The target is a DUF559 domain-containing protein from Pseudomonadota, and the sequence used here may be a single domain of it. The binding site spans helices, loops and strand residues, mixing many arginines with a few aromatic side chains.

Target sequence: MRDRARALRRGMTEAEQRLWYHLRAHRFLGLKFRRQAPLGRYIVDFVCMELRLIVELDGGQHAGQVAYDRRRDDWLRERDFTVLRFWNHQALQQTEAVLERIRLGVEQARARSSPPTPLP

The binder is an antibody Fv, with its heavy and light chains each numbered sequentially.

Starting design: VH: QVQLQESGAGLVKPSETLSLTCGVAGGSISSDIWSWIRQPPGKGLEWIGEIFSSGITNYNPSLKSRVTISVDTSKSQFSLKLSSVTAADTAVYYCARLNDGYEASETFDYWGQGTLVTVSS VL: DIQMTQSPSILSASVGDRVTITCRASQSIKTELAWYQQKPGKAPTLVIYDTSKLQSGVPSRFSGTESGTEFTLTISSLQPDDFATYYCQQSSSFPYTFGQGTKLEIK

Modelled complex:
């Protein structure tokens, strides 16, 4: 999985760079986020494994990806992951609001205190 | 295969600005985070700062007031300027790639050969 | 800033010896520690990341462990190629910081 994620890795968009600056190196609430993480057959933009919290950025692709994204999100949710999804322009133009929404997601995940579900 | 190469003047006068450029080959400058790290002769390593291809920077607080890092994606280069230098700034200067992938993240996996910069006097 | 303190500063040893190099963090860094090897006139190269994981191409005689804030690099049977200066680096908190180095030299 690690080698496959490296092989599929793309350059960061400007929105991804803006968000990653805030999430990396324990800068966000002391949490470890990882970028382009393989989870099962999927690769997610950002994940905090401790809290099973995923953050995804979308560039406004066509509606044809809705079914794929729903299956992916359902698979992740079945494994106790929470997926927070934002548009690229939100990360660029409303960065503080995106970070606040992520912070709320962290608080909600900590309040549940559920044991993590093993990855397949 | 990522390859990094430092270039710039190896002698700088006190109070002037140290200026270096790092050429990046064998990879996309937009895919990683690029750093400057220095090593005074016979001493340890000090992280200076980093830059994303978008121009976002992050500097060591100890140097922040004197450091500017910039990137030119069309030339696949990033650069360092360190103002108001003194003899304490004499060091080998390295450019390096910060690995931000899934495995071994937050480590420096590719380095240039290094270039000595001497601050005269 | 998180201070990384290495000991000893210089370690003399013979080929075949088991050697240990220590790095202490001034506060918890969990497992966010890397070890680098540097030979004279060369840039550092990554040896261990995440405290104990070997970088690709690194011989299995290298290993890393931790206890609290103290991290240890061990070379189980020293080879001629292993004489170098070693640095630890933390990535738990910005700014990234390195230890002052341990020079491993031939006895």
């Amino acid at each position: 999985m690690r080698d496959r994620a490296r092989a599929l890795r793309r350059g960061m968009t400007e929105a991804e760079q803006r968000l990653w600056y805030h999430l990396r190196a324990h800068r966000f609430l002391g949490l470890k986020f990882r970028r382009q993480a393989p989870l099962g057959r999927y690769i997610v933009d950002f994940v905090c494994m401790e809290l099973r919290l995923i953050v995804e950025l979308d560039g406004g692709q066509h509606a044809g990806q809705v079914a794929y994204d729903r299956r992916r999100d359902d698979w992740l949710r079945e494994r106790d992951f929470t997926v927070l999804r934002f548009w690229n322009h939100q990360a660029l133009q409303q960065t503080e609001a995106v970070l606040e929404r992520i912070r709320l997601g962290v608080e909600q995940a900590r309040a549940r205190s559920s044991p993590p579900t093993p990855l397949p | 295969q990522v390859q990094l190469q430092e270039s710039g003047a190896g002698l700088v006068k006190p109070s002037e600005t140290l200026s270096l450029t790092c050429g990046v080959a064998g990879g996309s400058i937009s895919s990683d985070i690029w750093s400057w790290i220095r090593q005074p002769p016979g001493k340890g390593l000090e992280w200076i700062g980093e830059i994303f291809s978008s121009g976002i920077t992050n500097y060591n607080p100890s140097l922040k007031s004197r450091v500017t890092i910039s990137v030119d994606t069309s030339k696949s280069q990033f650069s360092l300027k360190l103002s108001s230098v003194t003899a304490a700034d004499t060091a080998v200067y390295y450019c390096a790639r910060l690995n931000d992938g899934y495995e071994a993240s937050e480590t420096f996996d590719y380095w240039g050969q290094g270039t000595l910069v001497t601050v005269s006097s | 800033d998180i201070q990384m303190t290495q000991s000893p500063s210089i370690l003399s040893a013979s080929v075949g010896d088991r050697v240990t190099i220590t790095c202490r963090a001034s506060q918890s860094i969990k497992t966010e520690l890397a070890w680098y090897q540097q030979k004279p006139g060369k840039a550092p190269t990554l040896v261990i990341y995440d405290t104990s994981k070997l970088q690709s191409g690194v011989p299995s005689r290298f290993s890393g462990t931790e206890s609290g804030t103290e991290f240890t690099l061990t070379i189980s049977s020293l080879q001629p190629d292993d004489f170098a200066t070693y640095y630890c680096q933390q990535s738990s908190s910005f700014p990234y910081t390195f230890g002052q180095g341990t020079k491993l030299e031939i006895k």

Every structure and outcome here comes from computer prediction, and none has been measured. Each variant is built on and compared with the best design so far, called the parent.

Q: Assume heavy F52Y is introduced. Is binding predicted to drop?

A: No, it's predicted to rise. In CDR-H2, heavy Phe52 rests against target Met12, Gln17, Trp20 and Tyr21. Tyrosine keeps the packing with target Gln17 and Tyr21 and adds a hydrogen bond to target Arg24. The gain probably comes from placing a hydroxyl near that arginine while keeping the ring. This variant becomes the parent.

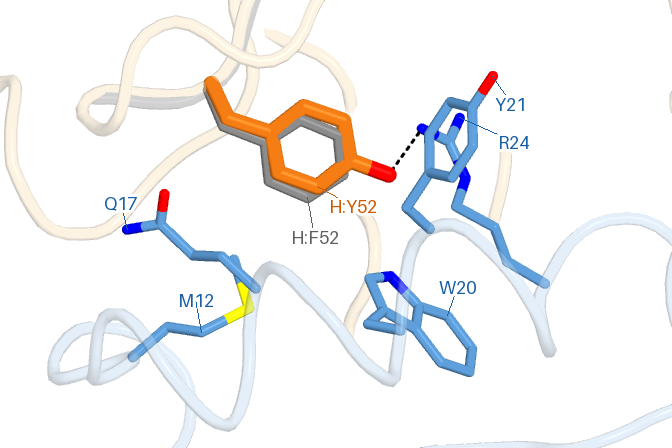
Heavy F52Y, with the old side chain in gray, the new one in orange, and target Met12, Gln17, Trp20, Tyr21 and Arg24 in blue. The close-ups each come from a single predicted structure, whose polar contacts are dashed; some don't hold up in repeat predictions, and the text doesn't count them.

Q: What's the likely effect of heavy I33D/light S92Y?

A: Likely a large loss in binding. In the parent, heavy Ile33 in CDR-H1 lies against target Met12 and Arg24, and light Ser92 in CDR-L3 makes a backbone hydrogen bond to target His26. The variant has no reliable modelled position on the target, so its contacts are unknown and neither change can be blamed alone. The parent stays.

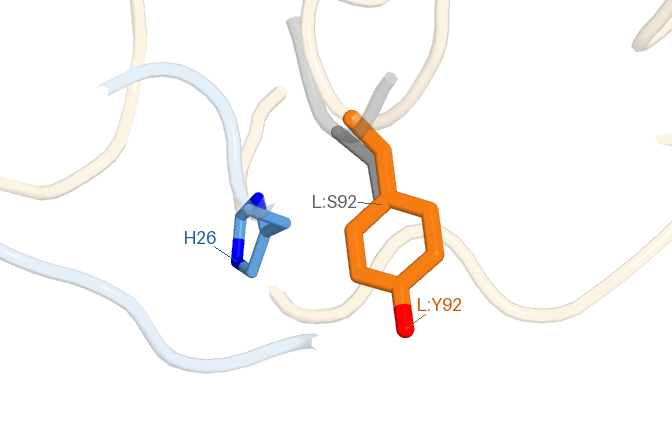
Light S92Y beside target His26, overlaid on the parent's pose.

Q: So if I introduce heavy Y52W, does predicted binding go down?

A: Yes, it drops sharply. Heavy Tyr52 touches target Gln17 and Tyr21 and hydrogen-bonds to target Arg24, but with tryptophan the complex cannot be placed with confidence. The larger ring system lacks the hydroxyl and may fit poorly. Tyrosine stays.

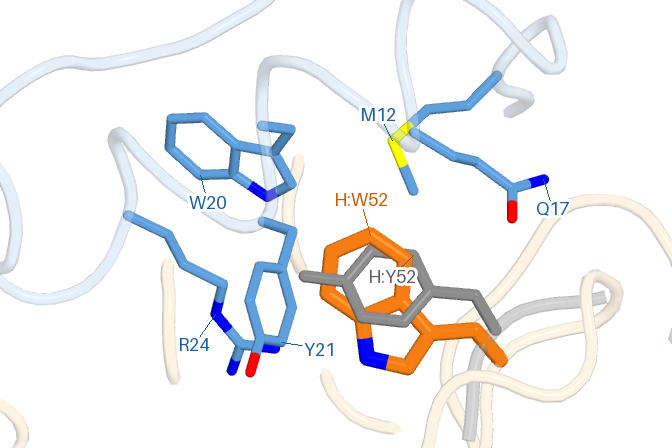
Heavy Y52W among target Met12, Gln17, Trp20, Tyr21 and Arg24.

Q: Would the antibody bind better or worse after heavy I33E?

A: Far worse, according to the prediction. The change removes the isoleucine that contacts target Met12 and Arg24, and no dependable pose emerges. Both variants with an acid here fare badly, suggesting that the spot needs nonpolar packing despite the nearby arginine. The change is dropped.

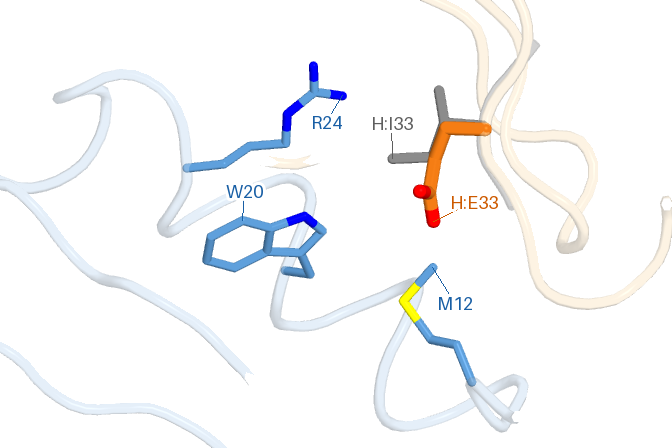
Heavy I33E overlaid on the parent's pose, with target Met12, Trp20 and Arg24.

Q: How does predicted affinity respond to heavy Y52W/T57F?

A: It falls steeply. This time heavy Trp52 sits against target Met12, Gln17, Trp20, Tyr21 and Arg24, but without tyrosine's hydrogen bond. Also in CDR-H2, heavy Thr57 grazes target Tyr21, whereas phenylalanine finds no lasting contact. Heavy Ser54 loses its backbone hydrogen bond to target Gln17, and heavy Asp100 its packing with target Trp20. Tryptophan alone already does badly, so it may account for the loss: broad packing seems no substitute for well-placed polar contacts. Neither change is kept.

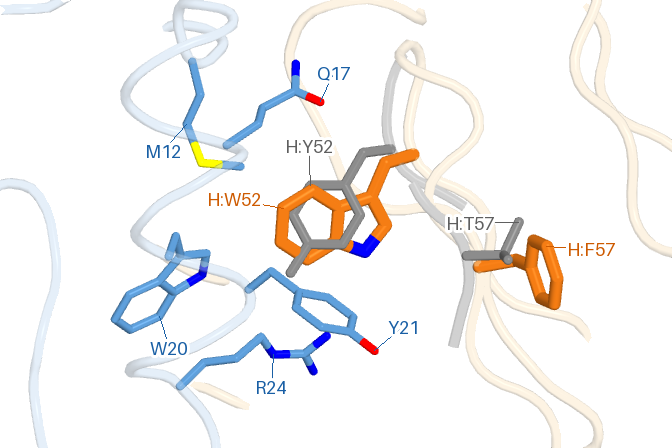
Heavy Y52W/T57F with target Met12, Gln17, Trp20, Tyr21 and Arg24.

Q: Does heavy I56L leave the antibody binding better or worse than the parent?

A: Better, as modelled. Heavy Ile56 in CDR-H2 touches target Gln17 and Tyr21, while leucine touches only the tyrosine. Its neighbours gain hydrogen bonds: heavy Thr57 through the backbone to target Tyr21, and heavy Asn58 to target Tyr21 and Arg27. Light Phe94 loses its packing with target Arg24. Moving the side chain's branch point plausibly lets the loop settle more snugly. This is the new parent.

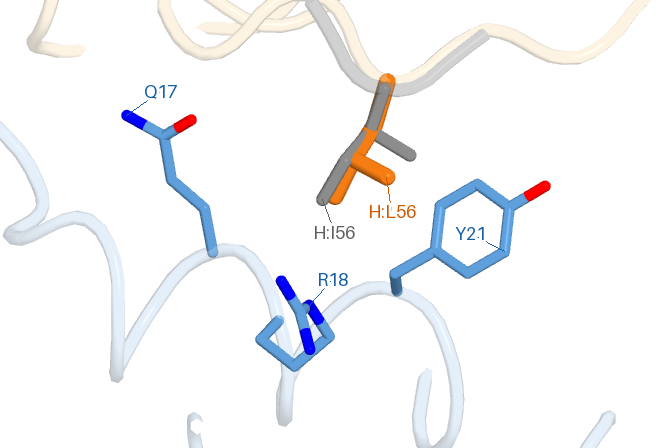
Heavy I56L near target Gln17, Arg18 and Tyr21.

Q: Assume heavy R97Y/N99E is introduced. Is binding predicted to drop?

A: No, it's predicted to stay about level. In CDR-H3, heavy Arg97 sits near the similarly charged target Arg9, and the tyrosine replacing it makes no consistent contact. Heavy Asn99 only brushes target Arg9, while glutamate forms salt bridges with target Arg6 and Arg9. Other contacts appear with target Gly11, Gln17 and Lys32, and light Glu32 stops packing against target His26. The charges look better matched, so the contacts don't explain the flat result. The parent stays.

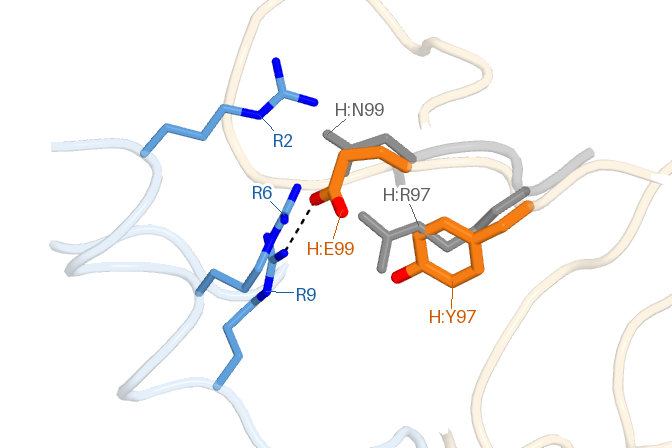
Heavy R97Y/N99E with target Arg2, Arg6 and Arg9.

Q: What's the likely effect of heavy Y102E/light E32Y?

A: Likely a large loss in binding. Heavy Tyr102 in CDR-H3 lies across target Arg34, Ala37 and Pro38, with a backbone hydrogen bond to that arginine. Glutamate still touches the arginine and gains a salt bridge to it, but gives up the rest. In CDR-L1, replacing light Glu32 trades packing and a salt bridge with target Lys32 for a hydrogen bond to target His26. Heavy Asn58 also loses its bond to target Arg27. Either change could be responsible, and neither is kept.

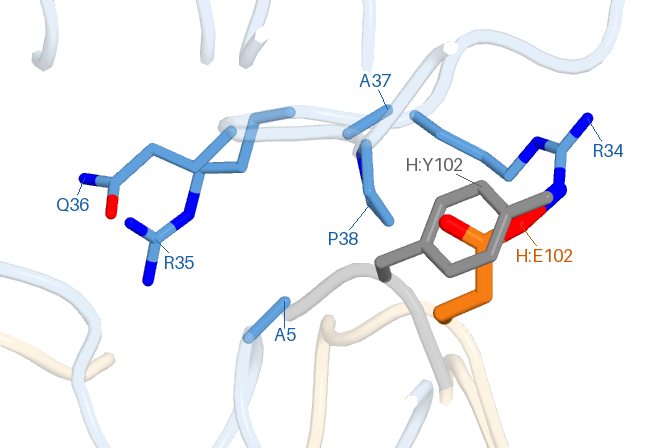
Heavy Y102E with target Arg34, Ala37, Pro38 and their neighbours.

Q: So if I introduce heavy Y102F/light S92Y, does predicted binding go down?

A: No, it goes up. Heavy Phe102 no longer packs against target Arg34, but keeps the backbone hydrogen bond to it and still covers target Ala37 and Pro38. Light Tyr92 retains serine's backbone bond to target His26 and adds packing there, as light Glu32 loses its own. Light Phe94 regains contact with target Arg24. The extra aromatic surface may help, though this pair alone cannot assign credit. Both changes enter the parent.

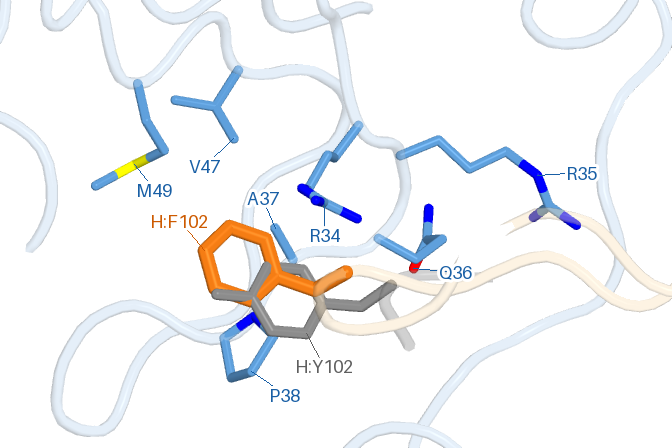
Heavy Y102F with target Arg34, Ala37, Pro38 and their neighbours.

Q: Would the antibody bind better or worse after heavy E50N?

A: Worse, the prediction says. Heavy Glu50 in CDR-H2 forms a salt bridge with target Arg24, which neutral asparagine reduces to a hydrogen bond. Light Tyr96 loses its bond to the same arginine, and heavy Asn58 switches from target Arg27 to Arg24. The negative charge seems to matter, and glutamate stays.

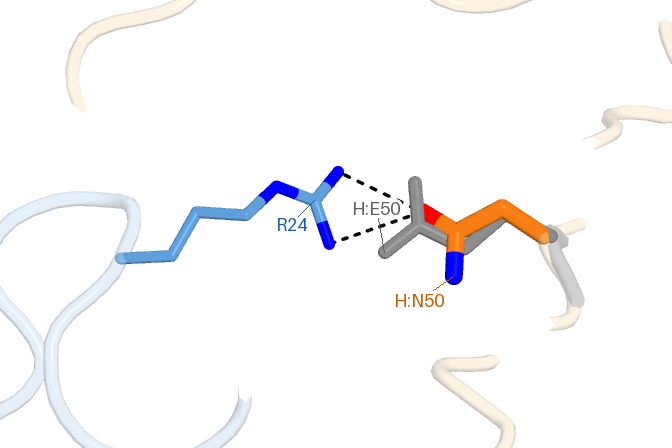
Heavy E50N beside target Arg24.

Q: How does predicted affinity respond to heavy E50D?

A: It holds about steady. Aspartate is one carbon shorter but preserves the salt bridge with target Arg24, and light Tyr96 picks up contact with target Ala25. Charge appears more important here than exact reach. The parent is unchanged.

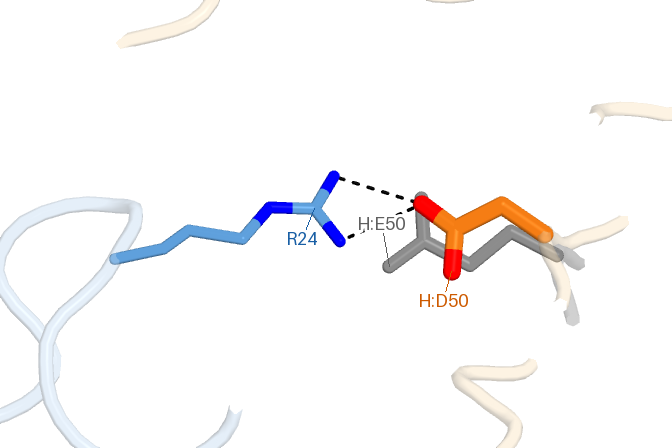
Heavy E50D beside target Arg24.

Q: Does heavy E50Y leave the antibody binding better or worse than the parent?

A: Far worse, as modelled. Tyrosine cannot make glutamate's salt bridge with target Arg24, and the variant has no trustworthy pose. Adding bulk as well as removing charge may be why it fares worse than asparagine. The change is dropped.

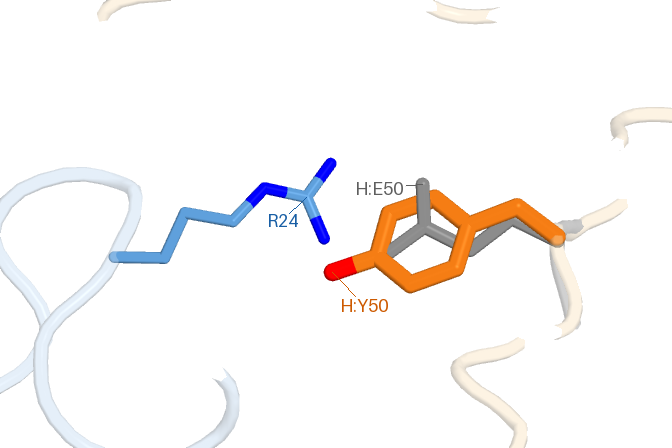
Heavy E50Y overlaid on the parent's pose, with target Arg24.

Q: Assume heavy Y52G is introduced. Is binding predicted to drop?

A: Yes, it's predicted to drop a long way. In this parent, heavy Tyr52 nestles against target Met12, Gln17 and Tyr21 and hydrogen-bonds to target Arg24. Glycine, with no side chain, only skims target Gln17. Heavy Phe102 also loses its backbone bond to target Arg34 and its contact with target Ala37, suggesting that the tyrosine helps seat the wider interface. The parent stays.

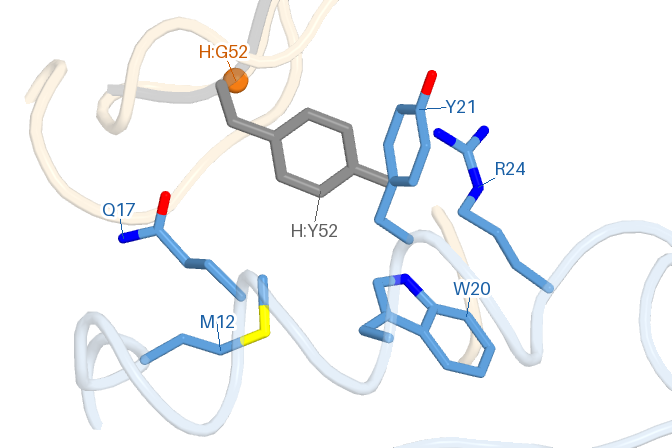
Heavy Y52G among target Met12, Gln17, Trp20, Tyr21 and Arg24.

Q: What's the likely effect of heavy T57H?

A: Likely no real change in binding. Threonine and histidine both make the backbone hydrogen bond to target Tyr21, which probably explains why this swap matters little. Heavy Leu56 gains contact with target Gln17, without clear benefit. Threonine stays.

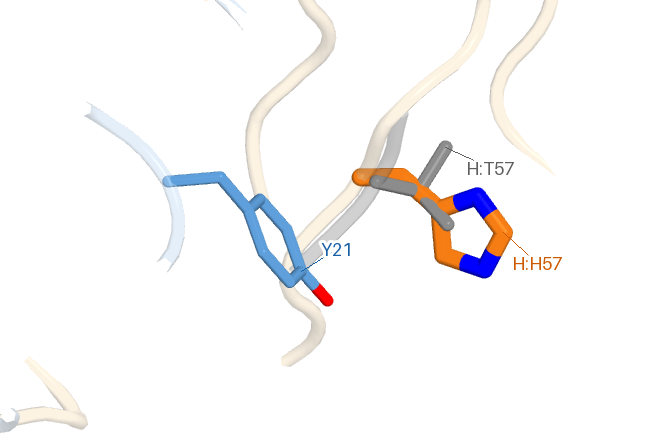
Heavy T57H beside target Tyr21.

Q: So if I introduce heavy F102Y, does predicted binding go down?

A: No, it holds about steady. Restoring tyrosine keeps the backbone bond to target Arg34 and the contacts with target Ala37 and Pro38, while adding packing against target Ala5 and Arg34. Either ring seems to serve, which points to light S92Y as the source of the earlier paired gain. Phenylalanine stays.

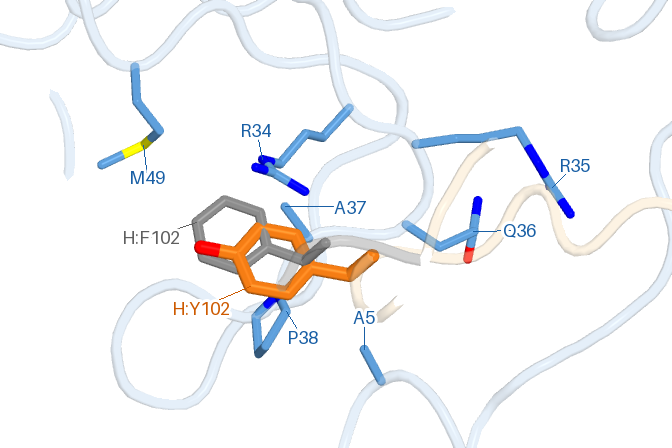
Heavy F102Y with target Ala5, Arg34, Ala37, Pro38 and their neighbours.

The best design overall carries heavy F52Y/I56L/Y102F and light S92Y. It is predicted to bind far better than the starting antibody, and its interface is modelled with confidence.

Final design: VH: QVQLQESGAGLVKPSETLSLTCGVAGGSISSDIWSWIRQPPGKGLEWIGEIYSSGLTNYNPSLKSRVTISVDTSKSQFSLKLSSVTAADTAVYYCARLNDGFEASETFDYWGQGTLVTVSS VL: DIQMTQSPSILSASVGDRVTITCRASQSIKTELAWYQQKPGKAPTLVIYDTSKLQSGVPSRFSGTESGTEFTLTISSLQPDDFATYYCQQSYSFPYTFGQGTKLEIK

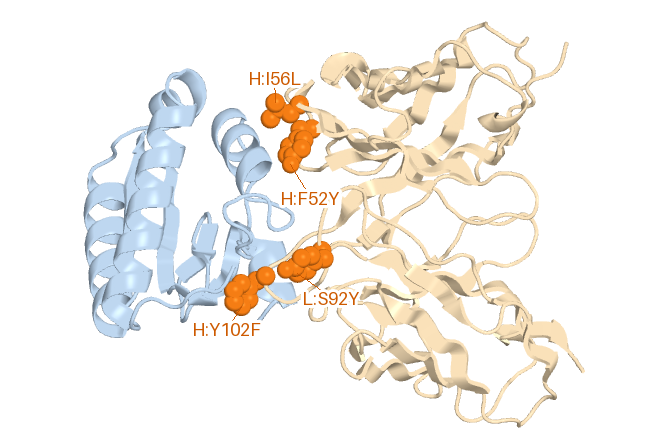
The final complex, with the target in pale blue, the binder in pale orange and the side chains that differ from the start as orange spheres.

The predictions favor a binder that surrounds target Arg24 and fits closely against target Gln17 and Tyr21. That means an acid, glutamate or aspartate, at heavy 50, and tyrosine at heavy 52 for both packing and a hydrogen bond. Nearby, they favor nonpolar isoleucine at heavy 33 against target Met12, and leucine over isoleucine at heavy 56. Heavy 57 accepts threonine or histidine. Elsewhere they favor rings: phenylalanine or tyrosine at heavy 102 over target Ala37 and Pro38, and tyrosine at light 92 against target His26.

They argue against an acid at heavy 33, asparagine or tyrosine at heavy 50, tryptophan or glycine at heavy 52, and giving up the heavy 102 ring together with the light 32 acid. Although the site is rich in arginine, no variant with a newly placed acid improves predicted binding. The gains come from keeping the existing charge pairs and refining the fit around them.